# Fitting a minibinder to a HipA N-terminal domain-containing protein

The binder covered a surface made largely of loops, where hydrophobic side chains lay among polar groups and exposed backbone. That surface belonged to a HipA N-terminal domain-containing protein from Weeksellaceae. All structures and binding outcomes here were predicted by computation, and none came from an assay.

Target sequence: MLGLGRILAILRKEGSSVSVDEIIDASNSYELQPIVKSFNLFLKDLKVGVLSYSKESSIWHFEYSEEFKNNSNDYNLIIGFPDINKKYESDKLWPFFNIRIPGLKQPKVKEILIKENISPDDNVQLLERFGKRSISNPFELQVNI

Starting binder: QSQQQRRRNFLAFLKRMERRLEDLFAQLKDLLLYIERNGGDLDEQVIENLPDFEKQYEELMEELEREVEKRIEEEQQ

In silico complex, binder last:
Amino acid sequence: MLGLGRILAILRKEGSSVSVDEIIDASNSYELQPIVKSFNLFLKDLKVGVLSYSKESSIWHFEYSEEFKNNSNDYNLIIGFPDINKKYESDKLWPFFNIRIPGLKQPKVKEILIKENISPDDNVQLLERFGKRSISNPFELQVNI
Amino acid sequence: QSQQQRRRNFLAFLKRMERRLEDLFAQLKDLLLYIERNGGDLDEQVIENLPDFEKQYEELMEELEREVEKRIEEEQQ
């Protein structure tokens, strides 16, 4: 993200009379750069929660959505996330999500990784490509655009 | 509430309980497959997940017991 100080330096060098408000607006535009990738977790039409990855900190985040909290008496919590109000953090992708990535040693999977230029070390890309469904549980993970 | 409405409510509860149990065991199955795929290794996240499953299962069974007992008492009145 371009910082406010860098923007100001560029403008002063060119003799610009741009106001501070205009600089702040431009800085806000640069703040929209995607440093975080996120996924919405669904149970049919119910949004259960949001999984995200911060590239800056290399930390995964998960929390339940307000929609799920308002309907939680009819549903189980996810194994591994027993506190509905907690914001979970981990440097490793949790088993609930990780199981959605197929075994990377399989020749068919390796072929897909090569053809589509997906790094076997990039869990975000792996989850985007393979992670919609698990083997058994009914939760679906969708990329949040 | 009419007696027929209470019966419909209880049947709906049983269907929800069945779905929740199926979902909970489906999550357990995925967890066990994860452990198997990793050669039986139990990392810190997995170790915490097994007690969590047990706790959720026990809570569901307690809820089922309470509702069945309530329904039986209603039939005896």
């Amino acid at each position: 993200m371009l910082g406010l100080g860098r923007i100001l330096a560029i403008l002063r060098k060119e003799g610009s009379s741009v106001s501070v408000d205009e600089i702040i607006d431009a800085s806000n535009s640069y703040e929209l750069q995607p440093i975080v990738k996120s996924f919405n977790l669904f149970l049919k039409d119910l949004k259960v929660g949001v999984l995200s990855y911060s590239k800056e900190s290399s930390i995964w985040h998960f929390e339940y959505s307000e929609e799920f909290k308002n309907n939680s008496n009819d549903y189980n919590l996810i194994i591994g996330f027993p506190d509905i109000n907690k914001k979970y953090e981990s440097d490793k992708l949790w088993p609930f999500f990780n199981i959605r990535i197929p075994g990377l040693k399989q020749p068919k999977v390796k072929e897909i990784l090569i053809k589509e230029n997906i790094s076997p070390d990039d869990n975000v890309q792996l989850l985007e490509r393979f992670g919609k469904r698990s083997i058994s549980n009914p939760f679906e993970l969708q990329v949040n655009i | 509430q009419s007696q027929q409405q209470r019966r419909r409510n209880f049947l709906a509860f049983l269907k929800r309980m069945e779905r929740r149990l199926e979902d909970l065991f489906a999550q357990l199955k995925d967890l066990l497959l994860y452990i198997e795929r990793n050669g039986g290794d139990l990392d810190e996240q997995v170790i915490e997940n097994l007690p969590d499953f047990e706790k959720q299962y026990e809570e569901l069974m307690e809820e089922l017991e309470r509702e069945v007992e309530k329904r039986i008492e209603e039939e005896q009145q």

The binder had 77 residues, forming two helices joined by a loop. Each trial made replacements in the baseline, the best design up to that point, and was compared with it.

## Trial 1: D23->H, R37->L

D23->H with R37->L ranked worse. In the first helix, H23 added contact with target L43 to the existing packing on P138. Further along, R37 had packed on target I99 and hydrogen-bonded to the I101 backbone. Leucine, whose side chain cannot form that bond, only grazed I99, a plausible source of the loss.

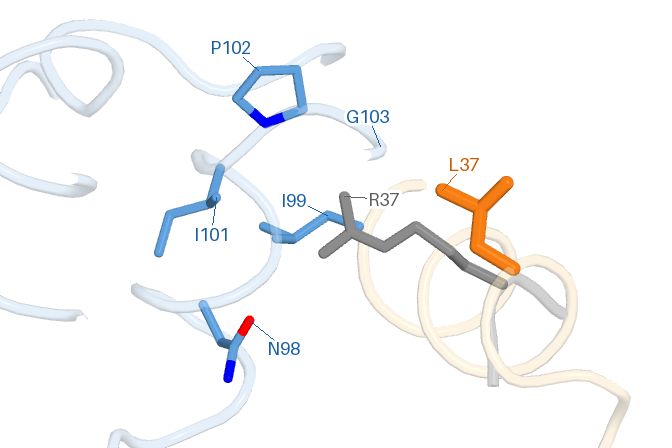
R37->L near target I99 and I101, with the old side chain gray, the new one orange and target residues blue. Dashes in these pictures mark polar contacts in a single prediction; the text goes by what most predictions agree on, which may be fewer bonds.

## Trial 2: D23->N, N49->L

D23->N and N49->L improved predicted binding and entered the baseline. Where D23 had packed on target P138, neutral N23 hydrogen-bonded to N76 and packed on F139. In the second helix, L49 kept the contact with target I79 and added P95, both suitable partners for a hydrophobic side chain. Either replacement could have supplied the gain.

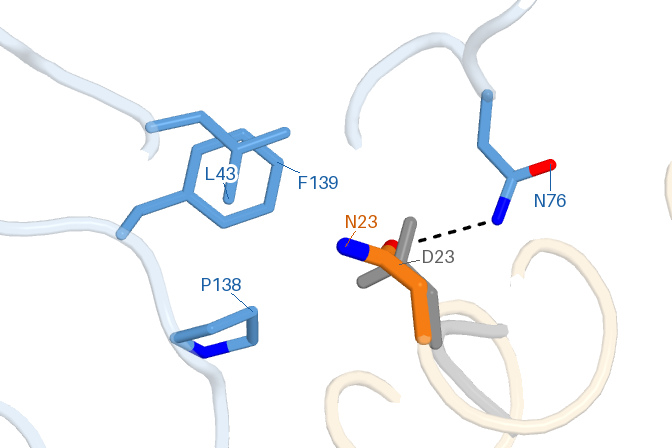
D23->N near target N76, P138 and F139, with the old binder laid onto the new pose.

## Trial 3: L21->F, D52->E

Predicted binding was essentially unchanged by L21->F and D52->E. Neither residue at binder position 21 made steady target contact. In the second helix, the longer E52 preserved aspartate's packing on target I79 and bond to the G80 backbone, and also reached P82, without evident benefit.

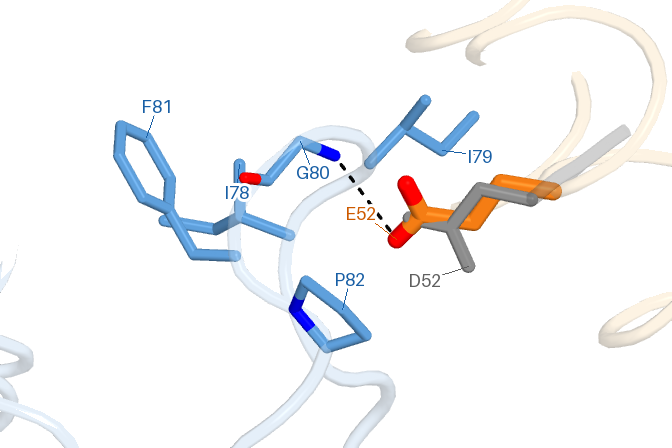
D52->E beside target I79, G80 and P82.

## Trial 4: L33->F, Q45->K, D52->E, E58->S

The modelled interaction got weaker with L33->F, Q45->K, D52->E and E58->S. In the binder's loop, K45 traded glutamine's contacts with target P95 and the K92 backbone for a bond to S90, and binder L49 also lost P95. These losses may have outweighed F33 adding target I99 to I135. E52 behaved as before, and position 58 stayed off the interface.

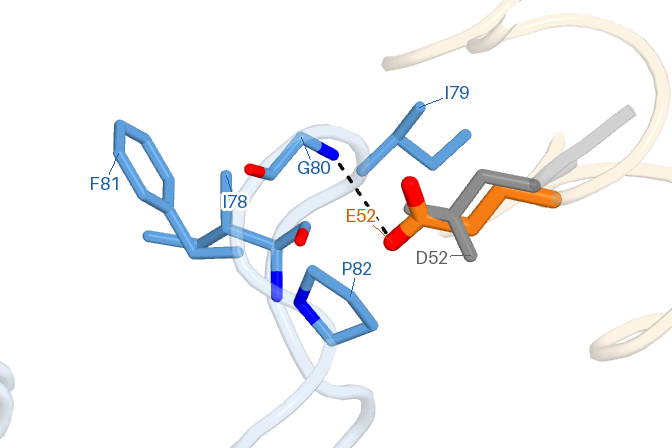
D52->E with target residues I78 through P82.

## Trial 5: L33->R, D52->E

L33->R with D52->E ranked about level with the baseline. R33 retained leucine's packing on target I135 and added a hydrogen bond to S136, while E52 again reached P82. Possibly offsetting this, binder D30 lost its bond to the target N137 backbone, and binder R37 its packing on I99.

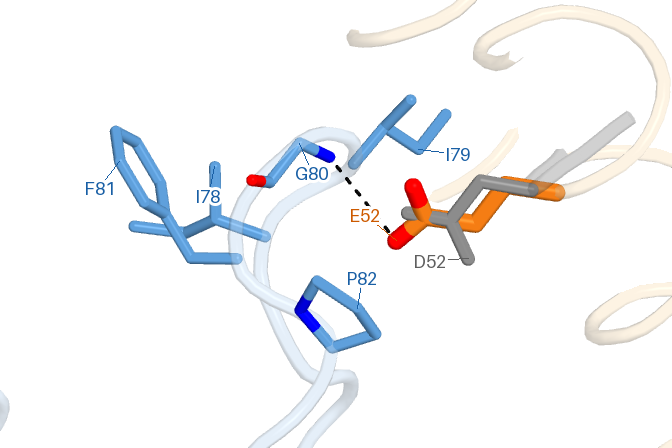
D52->E near target G80 and P82.

## Trial 6: R37->H, E44->P, L49->I, F53->M

Together, R37->H, E44->P, L49->I and F53->M reduced predicted binding. The shorter H37 lost arginine's bonds to the target backbone at N98 and I101, and I49 exchanged target P95 for G80. M53 still packed on target I79. P44 made no steady contact, though proline could have constrained the binder's loop.

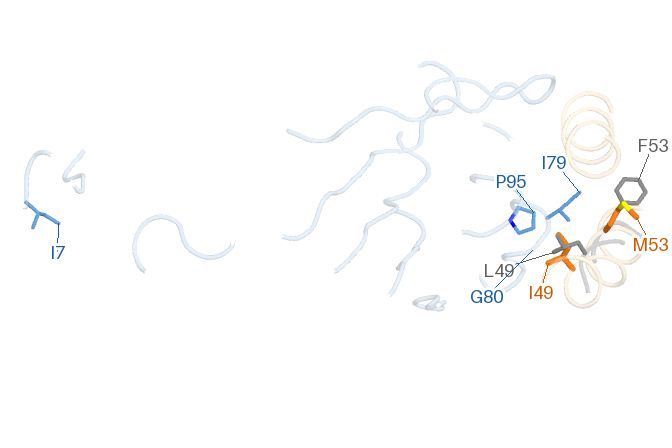
L49->I and F53->M near target I79, G80 and P95.

## Trial 7: D30->P, E44->M, E54->R, Y57->I

The design carrying D30->P, E44->M, E54->R and Y57->I ranked worse. Binder D30 had anchored a hydrogen-bond network with target S134, S136 and N137, whereas P30 merely packed on I99. Losing that network, and placing proline within a helix, probably hurt. The other replaced positions made no steady target contact.

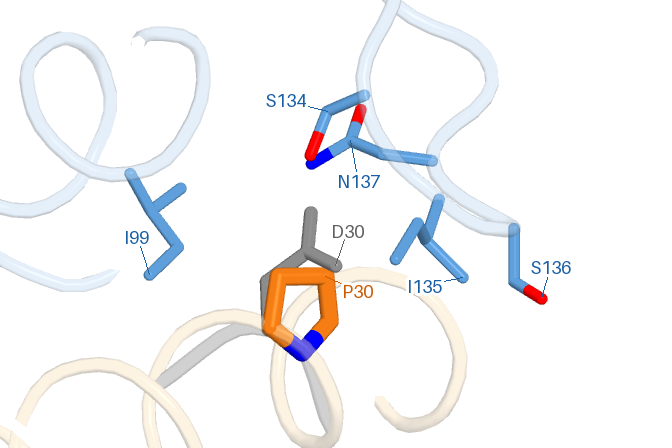
D30->P near target I99, S134, S136 and N137.

## Trial 8: R16->S, N23->A, K29->E, Q45->E

Predicted binding fell sharply with R16->S, N23->A, K29->E and Q45->E. S16 lost the salt bridge to target D74. A23 gave up target F139 and the bond to N76, and binder R20 lost its side-chain bond to N76 too. A hydrogen bond from E29 to target S136 and a salt bridge from E45 to target K92 apparently could not compensate.

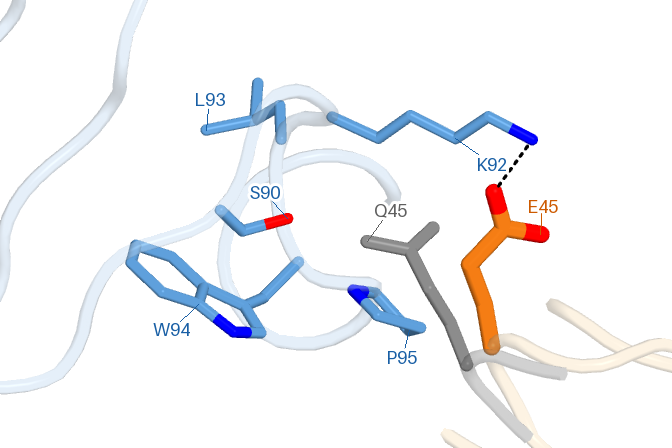
Q45->E near target K92 and P95.

## Trial 9: Y34->W, R37->L

Y34->W and R37->L gave a weaker modelled interaction. In the first helix, W34 covered the same target residues as tyrosine: P95, N98 and I99. L37 again lacked arginine's bonds to the target backbone, making it the likelier cause.

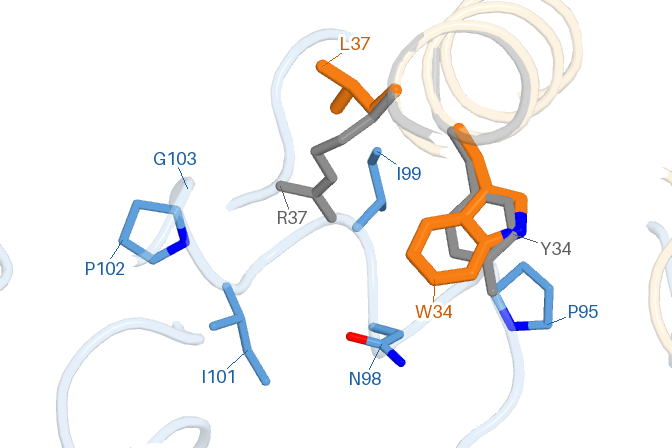
Y34->W and R37->L near target P95, N98, I99 and I101.

## Trial 10: Q1->M, L33->R

Q1->M and L33->R left predicted binding about the same. The binder's N-terminal residue made no steady contact either way. R33 kept target I135, added I99 and bonded to S136. Arginine's long aliphatic stem seemed an adequate substitute for leucine here.

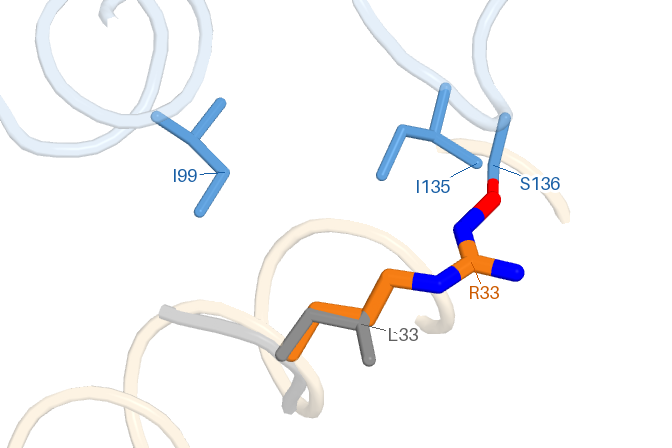
L33->R near target I99, I135 and S136.

## Trial 11: R20->F, D30->E, R37->K, Y57->F

R20->F, D30->E, R37->K and Y57->F ranked below the baseline. F20 kept its backbone bond to target N76 but lost the side-chain one, and binder N23 also stopped bonding there. E30 extended aspartate's network to target I135, while K37 kept the backbone bonds but no longer packed on target I99. Position 57 remained off the interface. The thinner bonding around N76 offered one possible explanation.

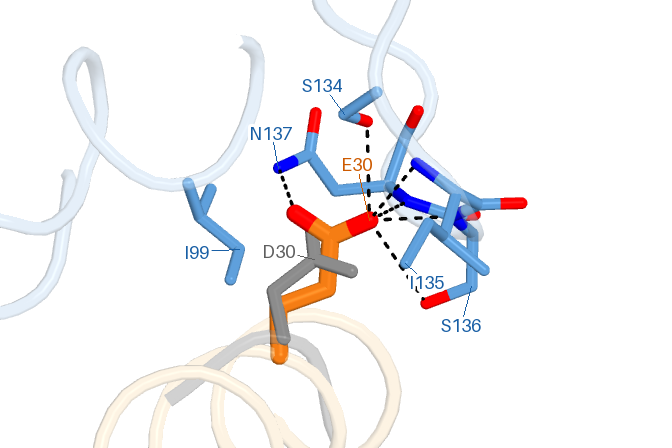
D30->E beside target S134 through N137.

## Trial 12: R16->M, F25->M, K29->R, E44->L

Predicted binding held roughly steady with R16->M, F25->M, K29->R and E44->L. M16 still packed on target D74 without arginine's salt bridge, suggesting that this charge pair was dispensable. R29 only brushed target S136, on which lysine had packed, and positions 25 and 44 had no steady partners.

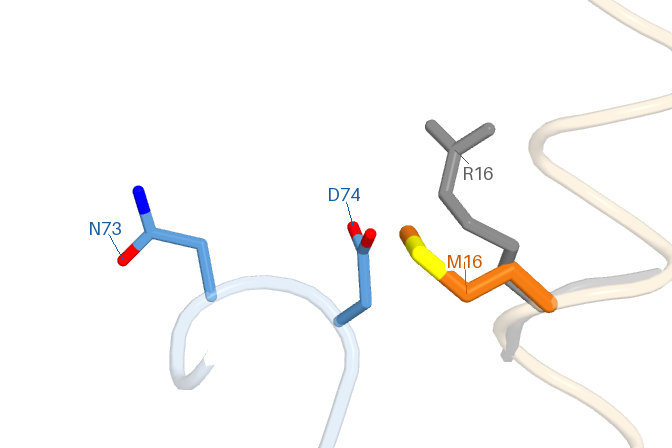
R16->M beside target N73 and D74.

## Trial 13: N23->H, Y34->R, L49->V, Q56->K

N23->H, Y34->R, L49->V and Q56->K ranked far worse. The complex could not be placed with confidence, so new contacts could not explain the result. In the baseline, N23 had bonded to target N76, Y34 and L49 had both packed on target P95, and Q56 had made only glancing contact.

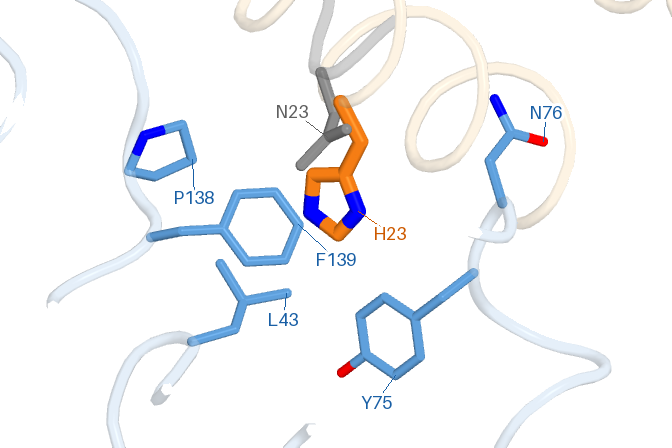
N23->H near target N76, P138 and F139.

## Trial 14: A26->G, L31->I, Y34->W, E63->L

The modelled interaction got stronger with A26->G, L31->I, Y34->W and E63->L, and all were carried into the baseline. Unlike leucine, I31 packed on target I79, extending the hydrophobic cover there. W34 kept tyrosine's partners, G26 largely gave up alanine's contact with target N137, and position 63 stayed off the interface. I31 was a plausible contributor, but its effect was not isolated.

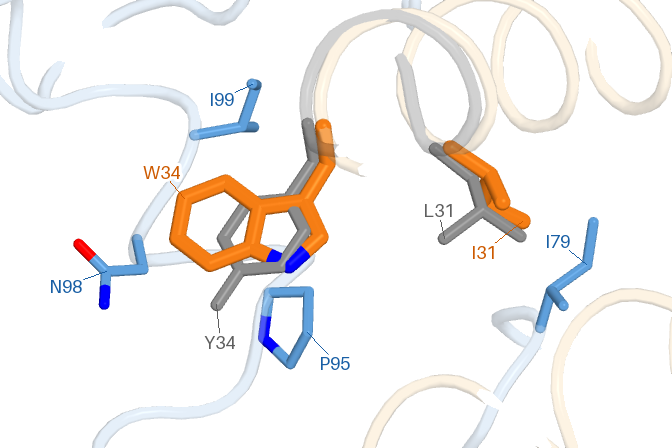
Y34->W and L31->I near target I79, P95, N98 and I99.

## Trial 15: D30->H, R37->H, L49->A, D52->N

D30->H, R37->H, L49->A and D52->N greatly reduced predicted binding. Of aspartate's bonding partners, H30 kept only target N137. H37 lost the target I101 backbone, the small A49 lost P95, and N52 moved its backbone bond from target G80 to I79. The losses probably added up.

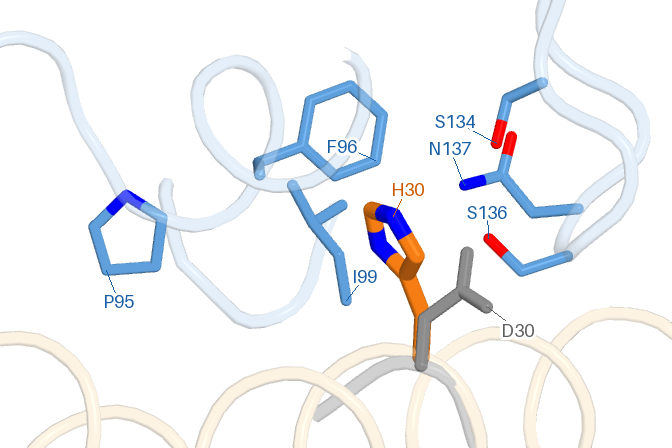
D30->H near target I99, S134, S136 and N137, with the old binder laid onto the new pose.

## Trial 16: G26->A, Q27->L, L33->Q, Q45->M

With G26->A, Q27->L, L33->Q and Q45->M, the design ranked much worse. A26 regained target N137, and L27 packed more widely but lost glutamine's bonds to the target L77 and I79 backbone. M45 likewise lost bonds to target S90 and K92. Q33 left target I135, and binder N23 lost N76 and F139. Extra packing seemed a poor exchange for those contacts.

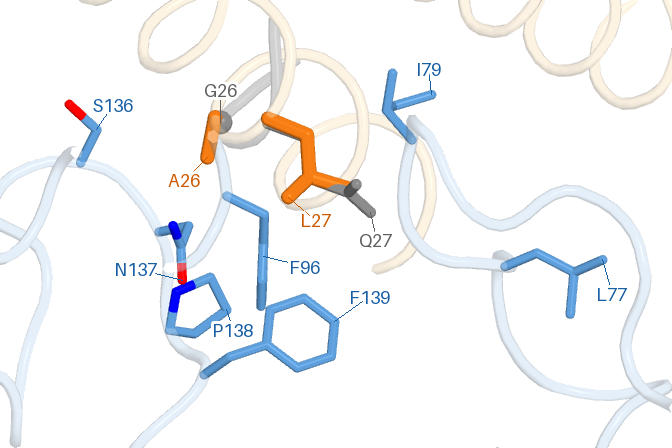
Q27->L and G26->A near target L77, I79, N137 and F139.

## What this target wants from a binder

The best design came from trial 14. It carried D23->N, A26->G, L31->I, Y34->W, N49->L and E63->L, ranked better than the start, and had a confidently predicted interface.

Final binder: QSQQQRRRNFLAFLKRMERRLENLFGQLKDILLWIERNGGDLDEQVIELLPDFEKQYEELMELLEREVEKRIEEEQQ

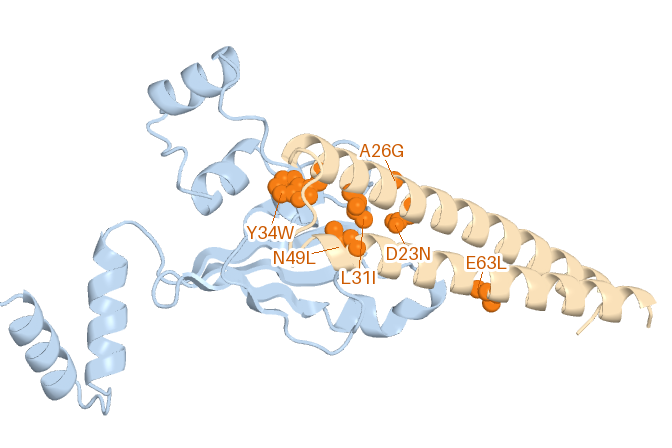
The final complex, with the target pale blue, the binder pale orange and side chains differing from the start as orange spheres.

The predictions favored a hydrophobic center: binder L24, I31, L49 and F53 around target I79, with L49 and an aromatic residue at 34 covering target P95. Around it they favored well-placed hydrogen bonds, from binder R20 and N23 to target N76, Q27 to the L77 and I79 backbone, D30 to the S134–N137 loop, R37 to the I101 backbone, and Q45 to S90 and K92.

Binder positions 16, 33 and 52 tolerated methionine, arginine and glutamate, respectively. The predictions argued against trading the hydrogen-bonding side chains for nonpolar ones, shortening R37, or losing L49's reach to target P95. Because replacements always came in groups, each of these preferences remained an inference.